User: This antibody Fv covers a surface of strands and loops, rich in charged side chains, on a bacterial hypervirulence-associated TUDOR domain-containing protein.

Target: MADKEFTAGEEVSWKSHGNNVKGKVEKKITSDTEAAGRTVRASTDEPQYLVRSDKTGKDAVHKPGALRRRGK

Starting design: VH: EVKLVESGGGLVKPGGSLKLSCAASGFTLSKYEMSWIRQTPEKRLEWVATIGSLSGYAYYPDSVKGRFTISKDNARNTLYLQMSSLRSGDTALYYCTRNAGGYYAMDVWGQGTTVTVSS VL: DVLMTQTPLSLPVSLGDQASISCRSSQSLDDPEFGTDLEWYLQKPGQSPKLLIYKVSSRASGVPDRFSGSGSGTDFTLKISRVEAEDLGVYYCFQDSQLPYTFGSGTKLEIK

Predicted structure:
């Protein structure tokens, strides 16, 4: 039921250019801010998540629907 | 003028601790990913730590993981490196760096502060 | 860990020469999401390193166009079309395409 909300440190994956990227959630973004080198539009009703790639150590920002929780 | 100034280096015995500071001016530190890079006496450059701009999550190589902590104080516009369990291999000139937004390159470097770990 | 091998270790030149410095990685630096994060830094004597090239081939602000970077995968090159006295120092390649981030050992550009 609460799978649309992620917590910091949670393991996730997302797609980028047809590739599956593994990483971790760093922060929920609930207001307009600068992140991952761009302006991010967000609100409490339409949040986004700052995530960090396990391989590269680099940030990305994704909407909840683009993230998949990874099992163990 | 964008500037980074490191301080807090010195002579420390093995097993000791030291906290480095890096004062940022001309930009808001919290908006940038920040790193520590060290240069050994042999002139090799080594990545030491990175802290995220927004999240504050920190990453380290295995050689310092568990011994070093990168942190920042946004109110003082200052980056820190807390070092503990220091070893002779940690002797180096420690640079503070700013990662450019969107490109991840280190576009601003301080002058460095020297840490010497010696018996 | 990604090993970065620079060649040559020392490159003596005359002013006005073209110079070419190689950097090879032990693993591909290409990343489908973030691109290829290979950078070149110059450390002039007595100074901190300064960024020259990021993302393989993009010049940093204020860097003259006589500097160019190229390459992909595991093989990267920095070229200086006409060496000037201000170009002398040690050149380092750096990869931040995968953790842990690693530098090459450096190439000293010096006058014959």
């Amino acid at each position: 039921m609460a799978d649309k909300e992620f917590t910091a440190g949670e393991e996730v994956s997302w797609k980028s250019h047809g590739n599956n990227v593994k990483g971790k959630v760093e922060k929920k973004i609930t207001s307009d801010t600068e992140a991952a080198g761009r302006t991010v539009r967000a609100s409490t009703d339409e949040p986004q998540y700052l995530v960090r790639s396990d391989k590269t150590g680099k940030d990305a920002v994704h909407k909840p629907g683009a993230l998949r929780r990874r099992g163990k | 003028e964008v500037k980074l100034v490191e301080s807090g280096g010195g002579l420390v015995k093995p097993g000791g601790s030291l906290k480095l500071s890096c004062a940022a001016s001309g930009f808001t530190l919290s908006k940038y990913e920040m790193s520590w890079i060290r240069q050994t006496p042999e002139k090799r450059l080594e990545w030491v730590a990175t802290i995220g701009s927004l999240s504050g999550y920190a990453y380290y190589p295995d050689s310092v993981k568990g011994r070093f902590t990168i942190s920042k104080d946004n109110a003082r516009n200052t980056l820190y490196l807390q070092m503990s369990s220091l070893r002779s291999g940690d002797t180096a000139l420690y640079y503070c760096t700013r990662n450019a937004g969107g490109y991840y390159a280190m576009d601003v470097w301080g002058q460095g502060t020297t840490v010497t770990v010696s018996s | 860990d990604v090993l970065m091998t620079q060649t040559p270790l020392s490159l003596p030149v005359s002013l006005g020469d073209q110079a070419s410095i190689s950097c090879r990685s032990s693993q591909s630096l290409d990343d489908p999401e973030f691109g290829t994060d290979l950078e070149w830094y110059l450390q002039k004597p007595g100074q901190s390193p300064k960024l020259l090239i990021y993302k393989v081939s993009s010049r940093a602000s204020g860097v003259p166009d006589r500097f160019s970077g190229s390459g992909s995968g595991t093989d990267f090159t920095l070229k200086i079309s006409r060496v000037e006295a201000e170009d002398l120092g040690v050149y380092y390649c750096f990869q931040d395409s995968q953790l842990p981030y690693t530098f090459g050992s450096g190439t000293k550009l010096e006058i014959k």

How should I read the comparisons?

Model: Structures and binding effects here are all model predictions, so experiments could disagree. Each design is compared with the incumbent, the best so far. Binder residues are marked HC (heavy chain) or LC (light chain); unmarked residues are the target's. Numbering is sequential along each chain.

User: I'm tempted to drop HC Tyr104→His/LC Phe34→Ser from the panel. Would I miss a better binder?

Model: No, drop it; predicted binding declines. LC Phe34 lies against Ser53, Thr56, Lys58 and Asp59, whereas the small serine only grazes Thr56 and Lys58. HC His104 still meets Lys58 but lacks the tyrosine's hydrogen bond to the Asp59 backbone. Either loss could matter.

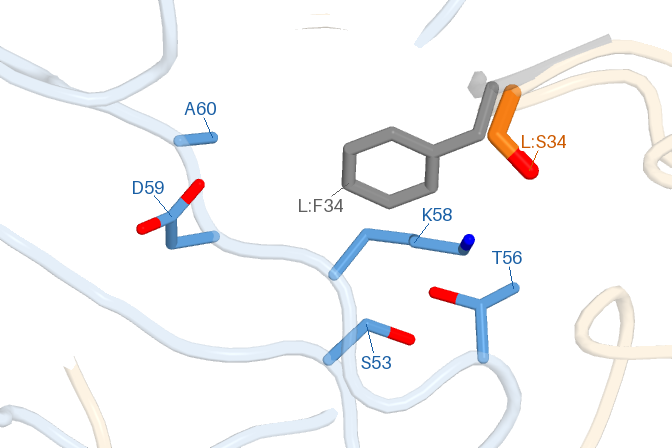
LC Phe34→Ser near Thr56, Lys58 and Asp59, with the old side chain gray, the new one orange and target residues blue. These views use one predicted model apiece and draw its polar contacts as dashes; the text follows the consensus of the predictions, so the two can differ.

User: Is it true that HC Gly101→Ser/LC Phe34→Arg would leave binding unaffected?

Model: No, predicted binding rises, making this the incumbent. LC Arg34 covers less than phenylalanine but rests against Lys58 and hydrogen-bonds to the Asp59 backbone, while HC Tyr104 loses its bond to that backbone. HC position 101 only skims Gly37 either way. A long, positive side chain may suit the area around Asp59, though neither swap is isolated.

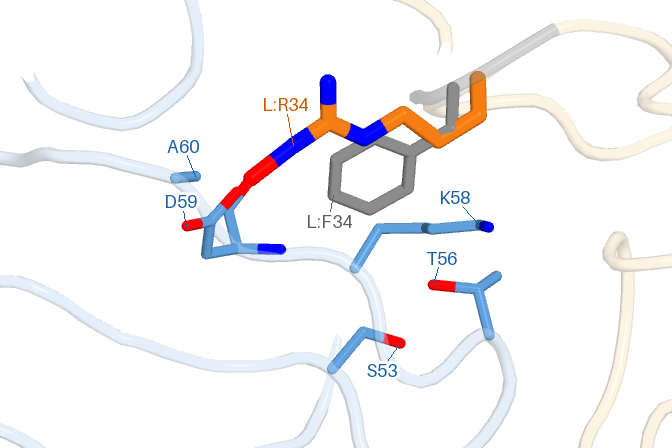
LC Phe34→Arg near Thr56, Lys58 and Asp59.

User: Does LC Ser97→Thr/LC Tyr101→Phe strengthen the hold on the target?

Model: No, predicted binding is far weaker, and no reliable bound arrangement emerges. In the incumbent, LC Ser97 brushes Lys55 and Thr56, while LC Tyr101 hydrogen-bonds to the Thr56 backbone. Phenylalanine lacks the hydroxyl for that bond, but threonine's extra methyl could also disturb the loop.

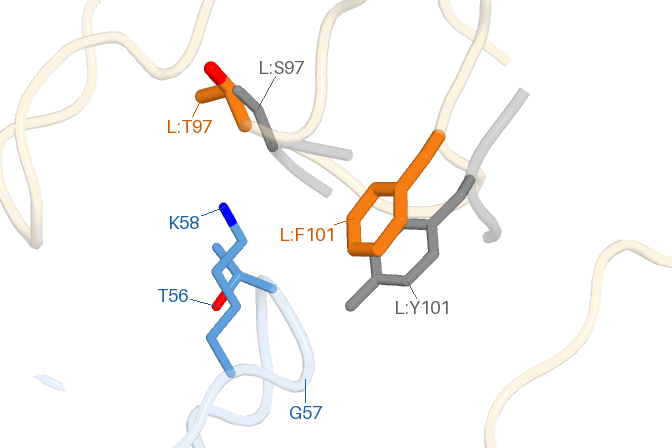
LC Ser97→Thr/LC Tyr101→Phe near Thr56, Gly57 and Lys58.

User: Would skipping HC Tyr57→Leu/LC Arg34→Phe mean missing a better binder?

Model: No, skip it; predicted binding declines. HC Leu57 still meets Glu26, and LC Phe34 regains its broad contact from Ser53 to Asp59. LC Asp37 gains a salt bridge to Lys58, but the hydrogen bonds from LC Arg34 and HC Tyr104 to Asp59 go, as does HC Leu54's contact with Ile29. The wider coverage apparently doesn't compensate.

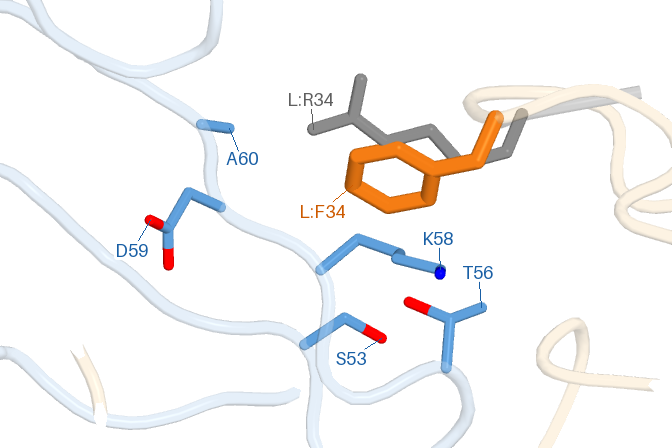
LC Arg34→Phe beside Ser53, Thr56, Lys58 and Asp59.

User: Would HC Ser101→Arg/LC Pro32→Val leave binding unchanged?

Model: No, predicted binding rises, and this becomes the incumbent, retaining LC Arg34. The swapped positions show little change: HC Arg101 only skims Gly37, and LC Val32 keeps proline's contact with Asn19 and backbone hydrogen bond to His17. Nearby, LC Asp30 gains a backbone hydrogen bond to Lys55, and LC Glu33 settles against Trp14. Removing proline's constraint may let this loop seat better, though the arginine could contribute.

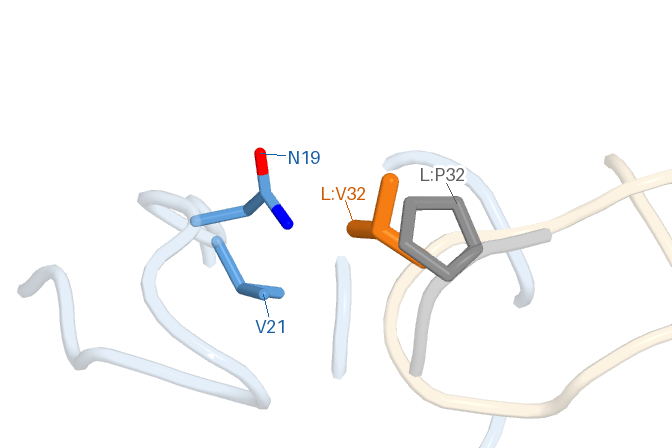
LC Pro32→Val near Asn19 and Val21.

User: Does HC Leu54→Pro/LC Asp30→Glu strengthen binding?

Model: No, predicted binding stays roughly where it is, so the incumbent remains. HC Pro54 keeps Lys27 and Leu50 while trading Ile29 for Ala35, a similarly nonpolar partner. LC Glu30 preserves the backbone hydrogen bond to Lys55, which needn't depend on side-chain length. HC Arg101 also leans more on Gly37.

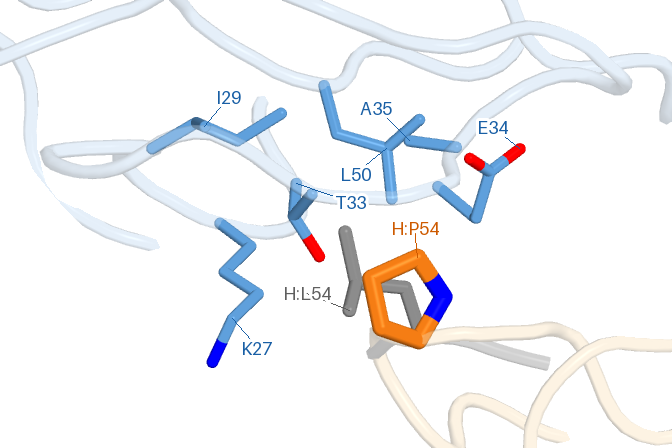
HC Leu54→Pro among Lys27, Ile29, Ala35 and Leu50.

User: If I drop HC Ser55→Arg/LC Ser97→Thr, do I lose a better binder?

Model: No, predicted binding declines sharply. Despite its complementary charge, HC Arg55 touches Glu26 without the serine's hydrogen bond. LC Thr97 only grazes Thr56, and despite some new polar contacts, the LC Asp30 bond to Lys55 and LC Glu33 bond to Trp14 disappear. Both designs containing LC Thr97 fare badly, which makes it suspect without isolating it.

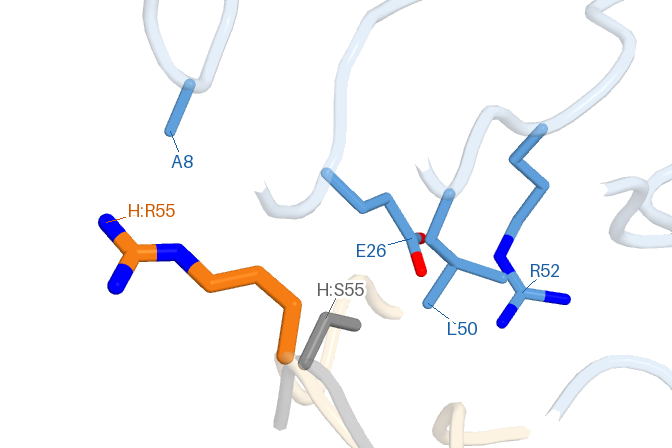
HC Ser55→Arg near Glu26, Leu50 and Arg52.

User: Is binding unaffected by HC Tyr104→Phe/LC Asp31→Gly?

Model: No, predicted binding drops. Without the hydroxyl, HC Phe104 cannot hydrogen-bond to Asp59, and it hardly reaches Lys58. LC Gly31 gives up aspartate's salt bridge to Lys55 and its contact with Thr56. Neighboring LC Glu33 trades its Trp14 bond for bonds to Ser16, His17 and Ser53, suggesting that the loop shifts.

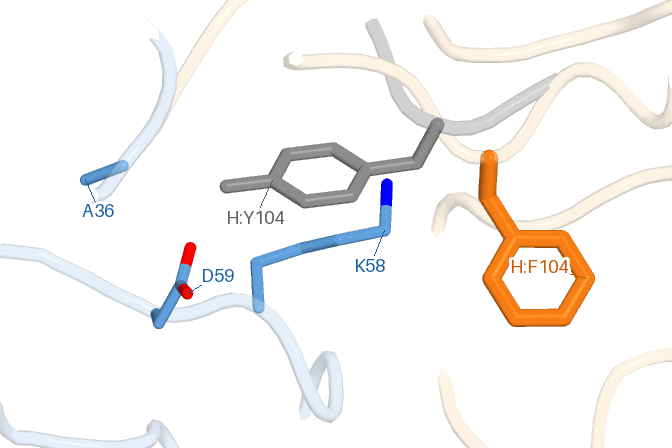
HC Tyr104→Phe near Lys58 and Asp59.

User: Does HC Ser55→Gly/LC Val32→Ile tighten the grip?

Model: No, predicted binding gets much weaker. HC Gly55 has no hydroxyl for Glu26 and makes no lasting contact; HC Tyr59 also loses its bond to Glu26. LC Ile32 still meets Asn19 but loses the backbone bond to His17. A new bond from HC Tyr57 to the Gly9 backbone apparently cannot offset losses on both chains.

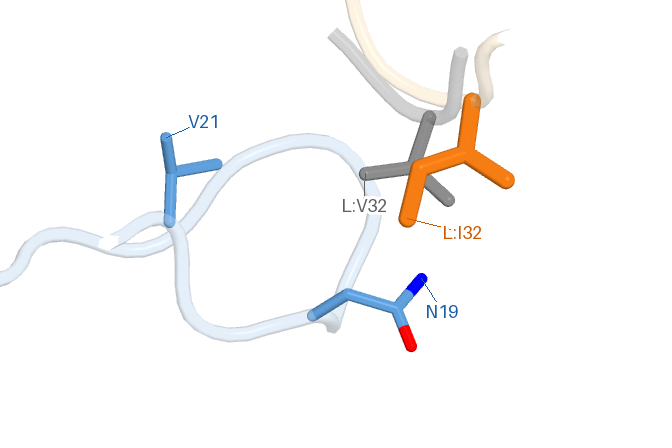
LC Val32→Ile near Asn19 and Val21.

User: I'm inclined to leave out HC Tyr57→Trp/LC Glu33→Ser. Would I miss an improvement?

Model: No, predicted binding declines. HC Trp57 extends beyond Glu26 to Ala8 and Gly9. LC Ser33 makes backbone hydrogen bonds to Ser16 and His17, but loses glutamate's bond to Trp14 and its contacts with Trp14 and Val21. Serine is probably too short to span that patch, and the neighboring LC residues lose contacts too.

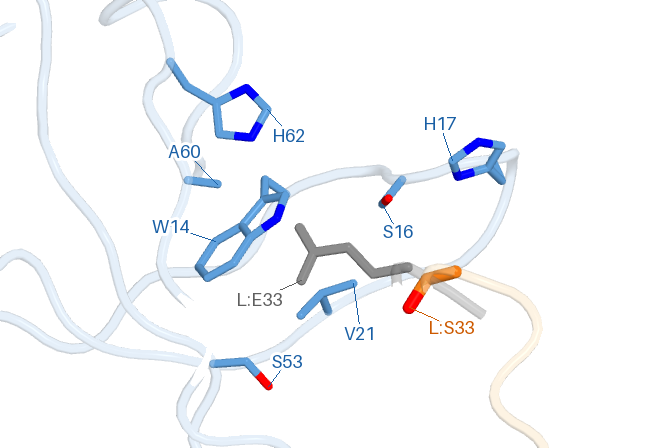
LC Glu33→Ser near Trp14, Ser16, His17 and Val21.

User: Is it true that HC Tyr57→Pro/LC Arg34→Ser would make no difference?

Model: No, predicted binding drops steeply. HC Pro57 still touches Glu26, but HC Ser55 and HC Tyr59 both lose their hydrogen bonds to it, perhaps because proline reshapes their loop. LC Ser34 only brushes Thr56 and Lys58, which the arginine lies against in this incumbent.

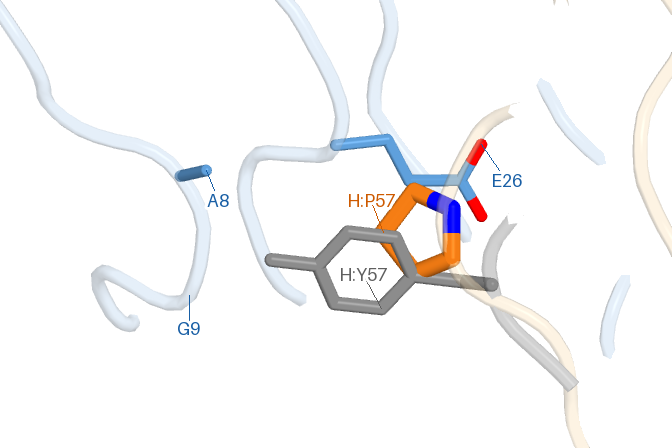
HC Tyr57→Pro near Ala8, Gly9 and Glu26.

User: Does HC Gly102→Glu/LC Arg34→Phe strengthen the hold?

Model: No, predicted binding gets weaker, and the contacts don't explain why. HC position 102 only skims Gly37 either way, LC Phe34 adds Asp59 to the Thr56 and Lys58 contacts, and LC Asp37 gains a salt bridge to Lys58. Both returns to phenylalanine lose ground, consistent with a preference for arginine, although each has a companion swap.

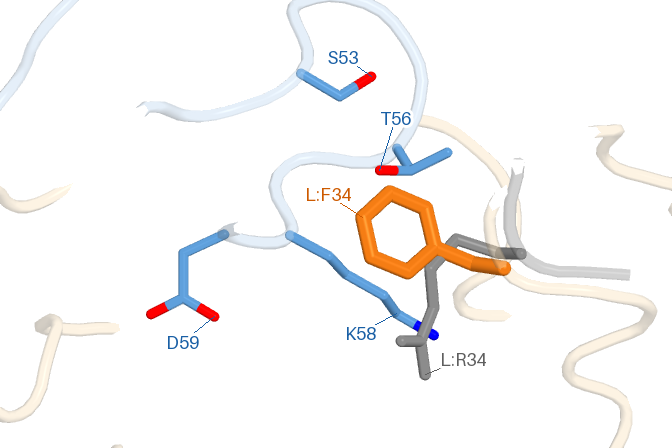
LC Arg34→Phe near Thr56, Lys58 and Asp59.

User: Would dropping HC Leu54→Gly/LC Glu33→Asn cost me a better binder?

Model: No, predicted binding is far poorer, with no dependable bound structure to inspect. Glycine removes the side chain that nestles among Lys27, Ile29 and Leu50. Asparagine is shorter than glutamate and may not reach Trp14 and Val21. Weakening two separate anchors is a plausible cause.

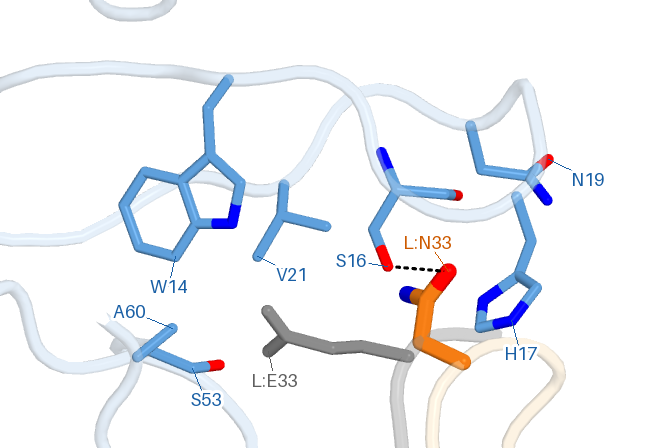
LC Glu33→Asn near Trp14, Ser16 and Val21.

User: Would LC Glu33→Tyr/LC Asp96→Glu leave binding as it is?

Model: No, predicted binding falls a long way. LC Tyr33 keeps only Ser16, losing Trp14 and Val21, so bulk seems no substitute for glutamate. LC Glu96 retains the salt bridge to Lys58 but loses the backbone hydrogen bond. LC Arg34 gains a bond to the Asp59 backbone, while LC Asp30 and LC Asp31 lose their bonds to Lys55.

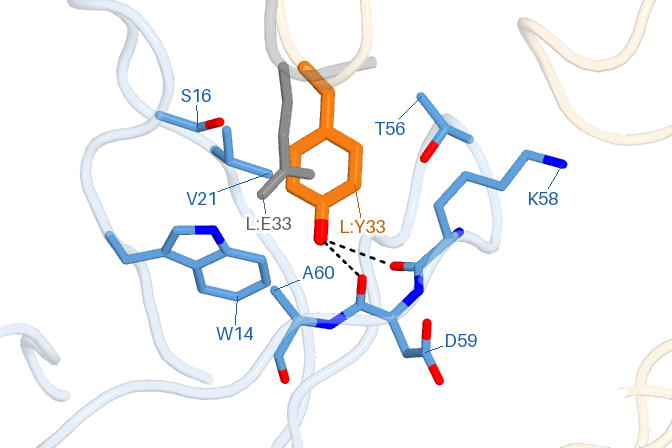
LC Glu33→Tyr near Trp14, Ser16 and Val21.

User: Does HC Leu54→Ile/HC Tyr57→Asp strengthen binding?

Model: No, predicted binding weakens. HC Ile54 keeps Lys27 and Leu50 but loses Ile29, without the Ala35 contact that proline finds. HC Asp57 puts a negative charge beside Glu26, where it is probably repelled.

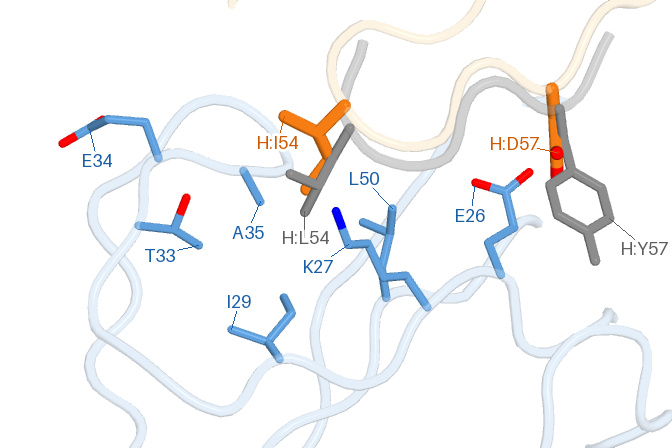
HC Leu54→Ile/HC Tyr57→Asp near Glu26, Lys27, Ile29 and Leu50.

User: Which design comes out best overall?

Model: The incumbent carrying HC Gly101→Arg/LC Pro32→Val/LC Phe34→Arg. It is predicted to bind far better than the start, with a confidently modelled interface.

Final design: VH: EVKLVESGGGLVKPGGSLKLSCAASGFTLSKYEMSWIRQTPEKRLEWVATIGSLSGYAYYPDSVKGRFTISKDNARNTLYLQMSSLRSGDTALYYCTRNARGYYAMDVWGQGTTVTVSS VL: DVLMTQTPLSLPVSLGDQASISCRSSQSLDDVERGTDLEWYLQKPGQSPKLLIYKVSSRASGVPDRFSGSGSGTDFTLKISRVEAEDLGVYYCFQDSQLPYTFGSGTKLEIK

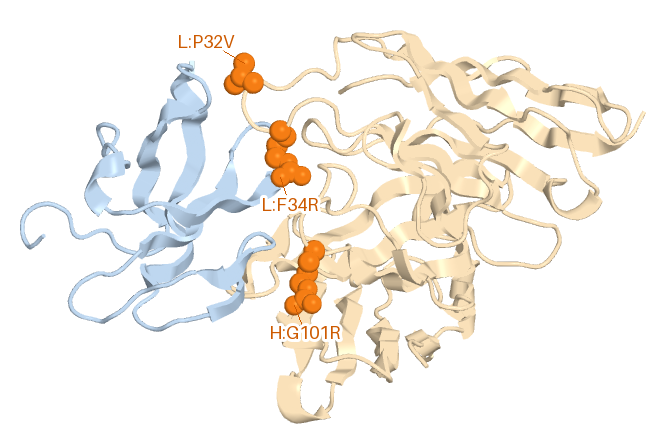
The whole final complex, target pale blue and binder pale orange, with side chains that differ from the start as orange spheres.

User: What does this target want from a binder?

Model: Since the swaps come in pairs, individual preferences are inferences. Along Lys55 to Asp59, the predictions favor short acids at LC 31 and LC 96 for the lysines, arginine at LC 34, and tyrosines at LC 101 and HC 104 for hydrogen bonds to Thr56 and Asp59. Near Trp14 and Asn19, they favor glutamate at LC 33 and valine at LC 32.

Around Glu26 and Arg52, they favor keeping the hydroxyls of HC Ser55 and HC Tyr59, the ring of HC Tyr57, and HC Glu33's salt bridge to Arg52. HC 54 suits a nonpolar side chain against Leu50, with leucine or proline tolerated. HC Arg101 is retained, but its role is unclear.

The predictions argue against stripping those hydroxyls, shrinking the anchors to glycine or serine, putting an acid or proline at HC 57, and using threonine at LC 97. Added bulk is no dependable gain if the existing hydrogen bonds are lost.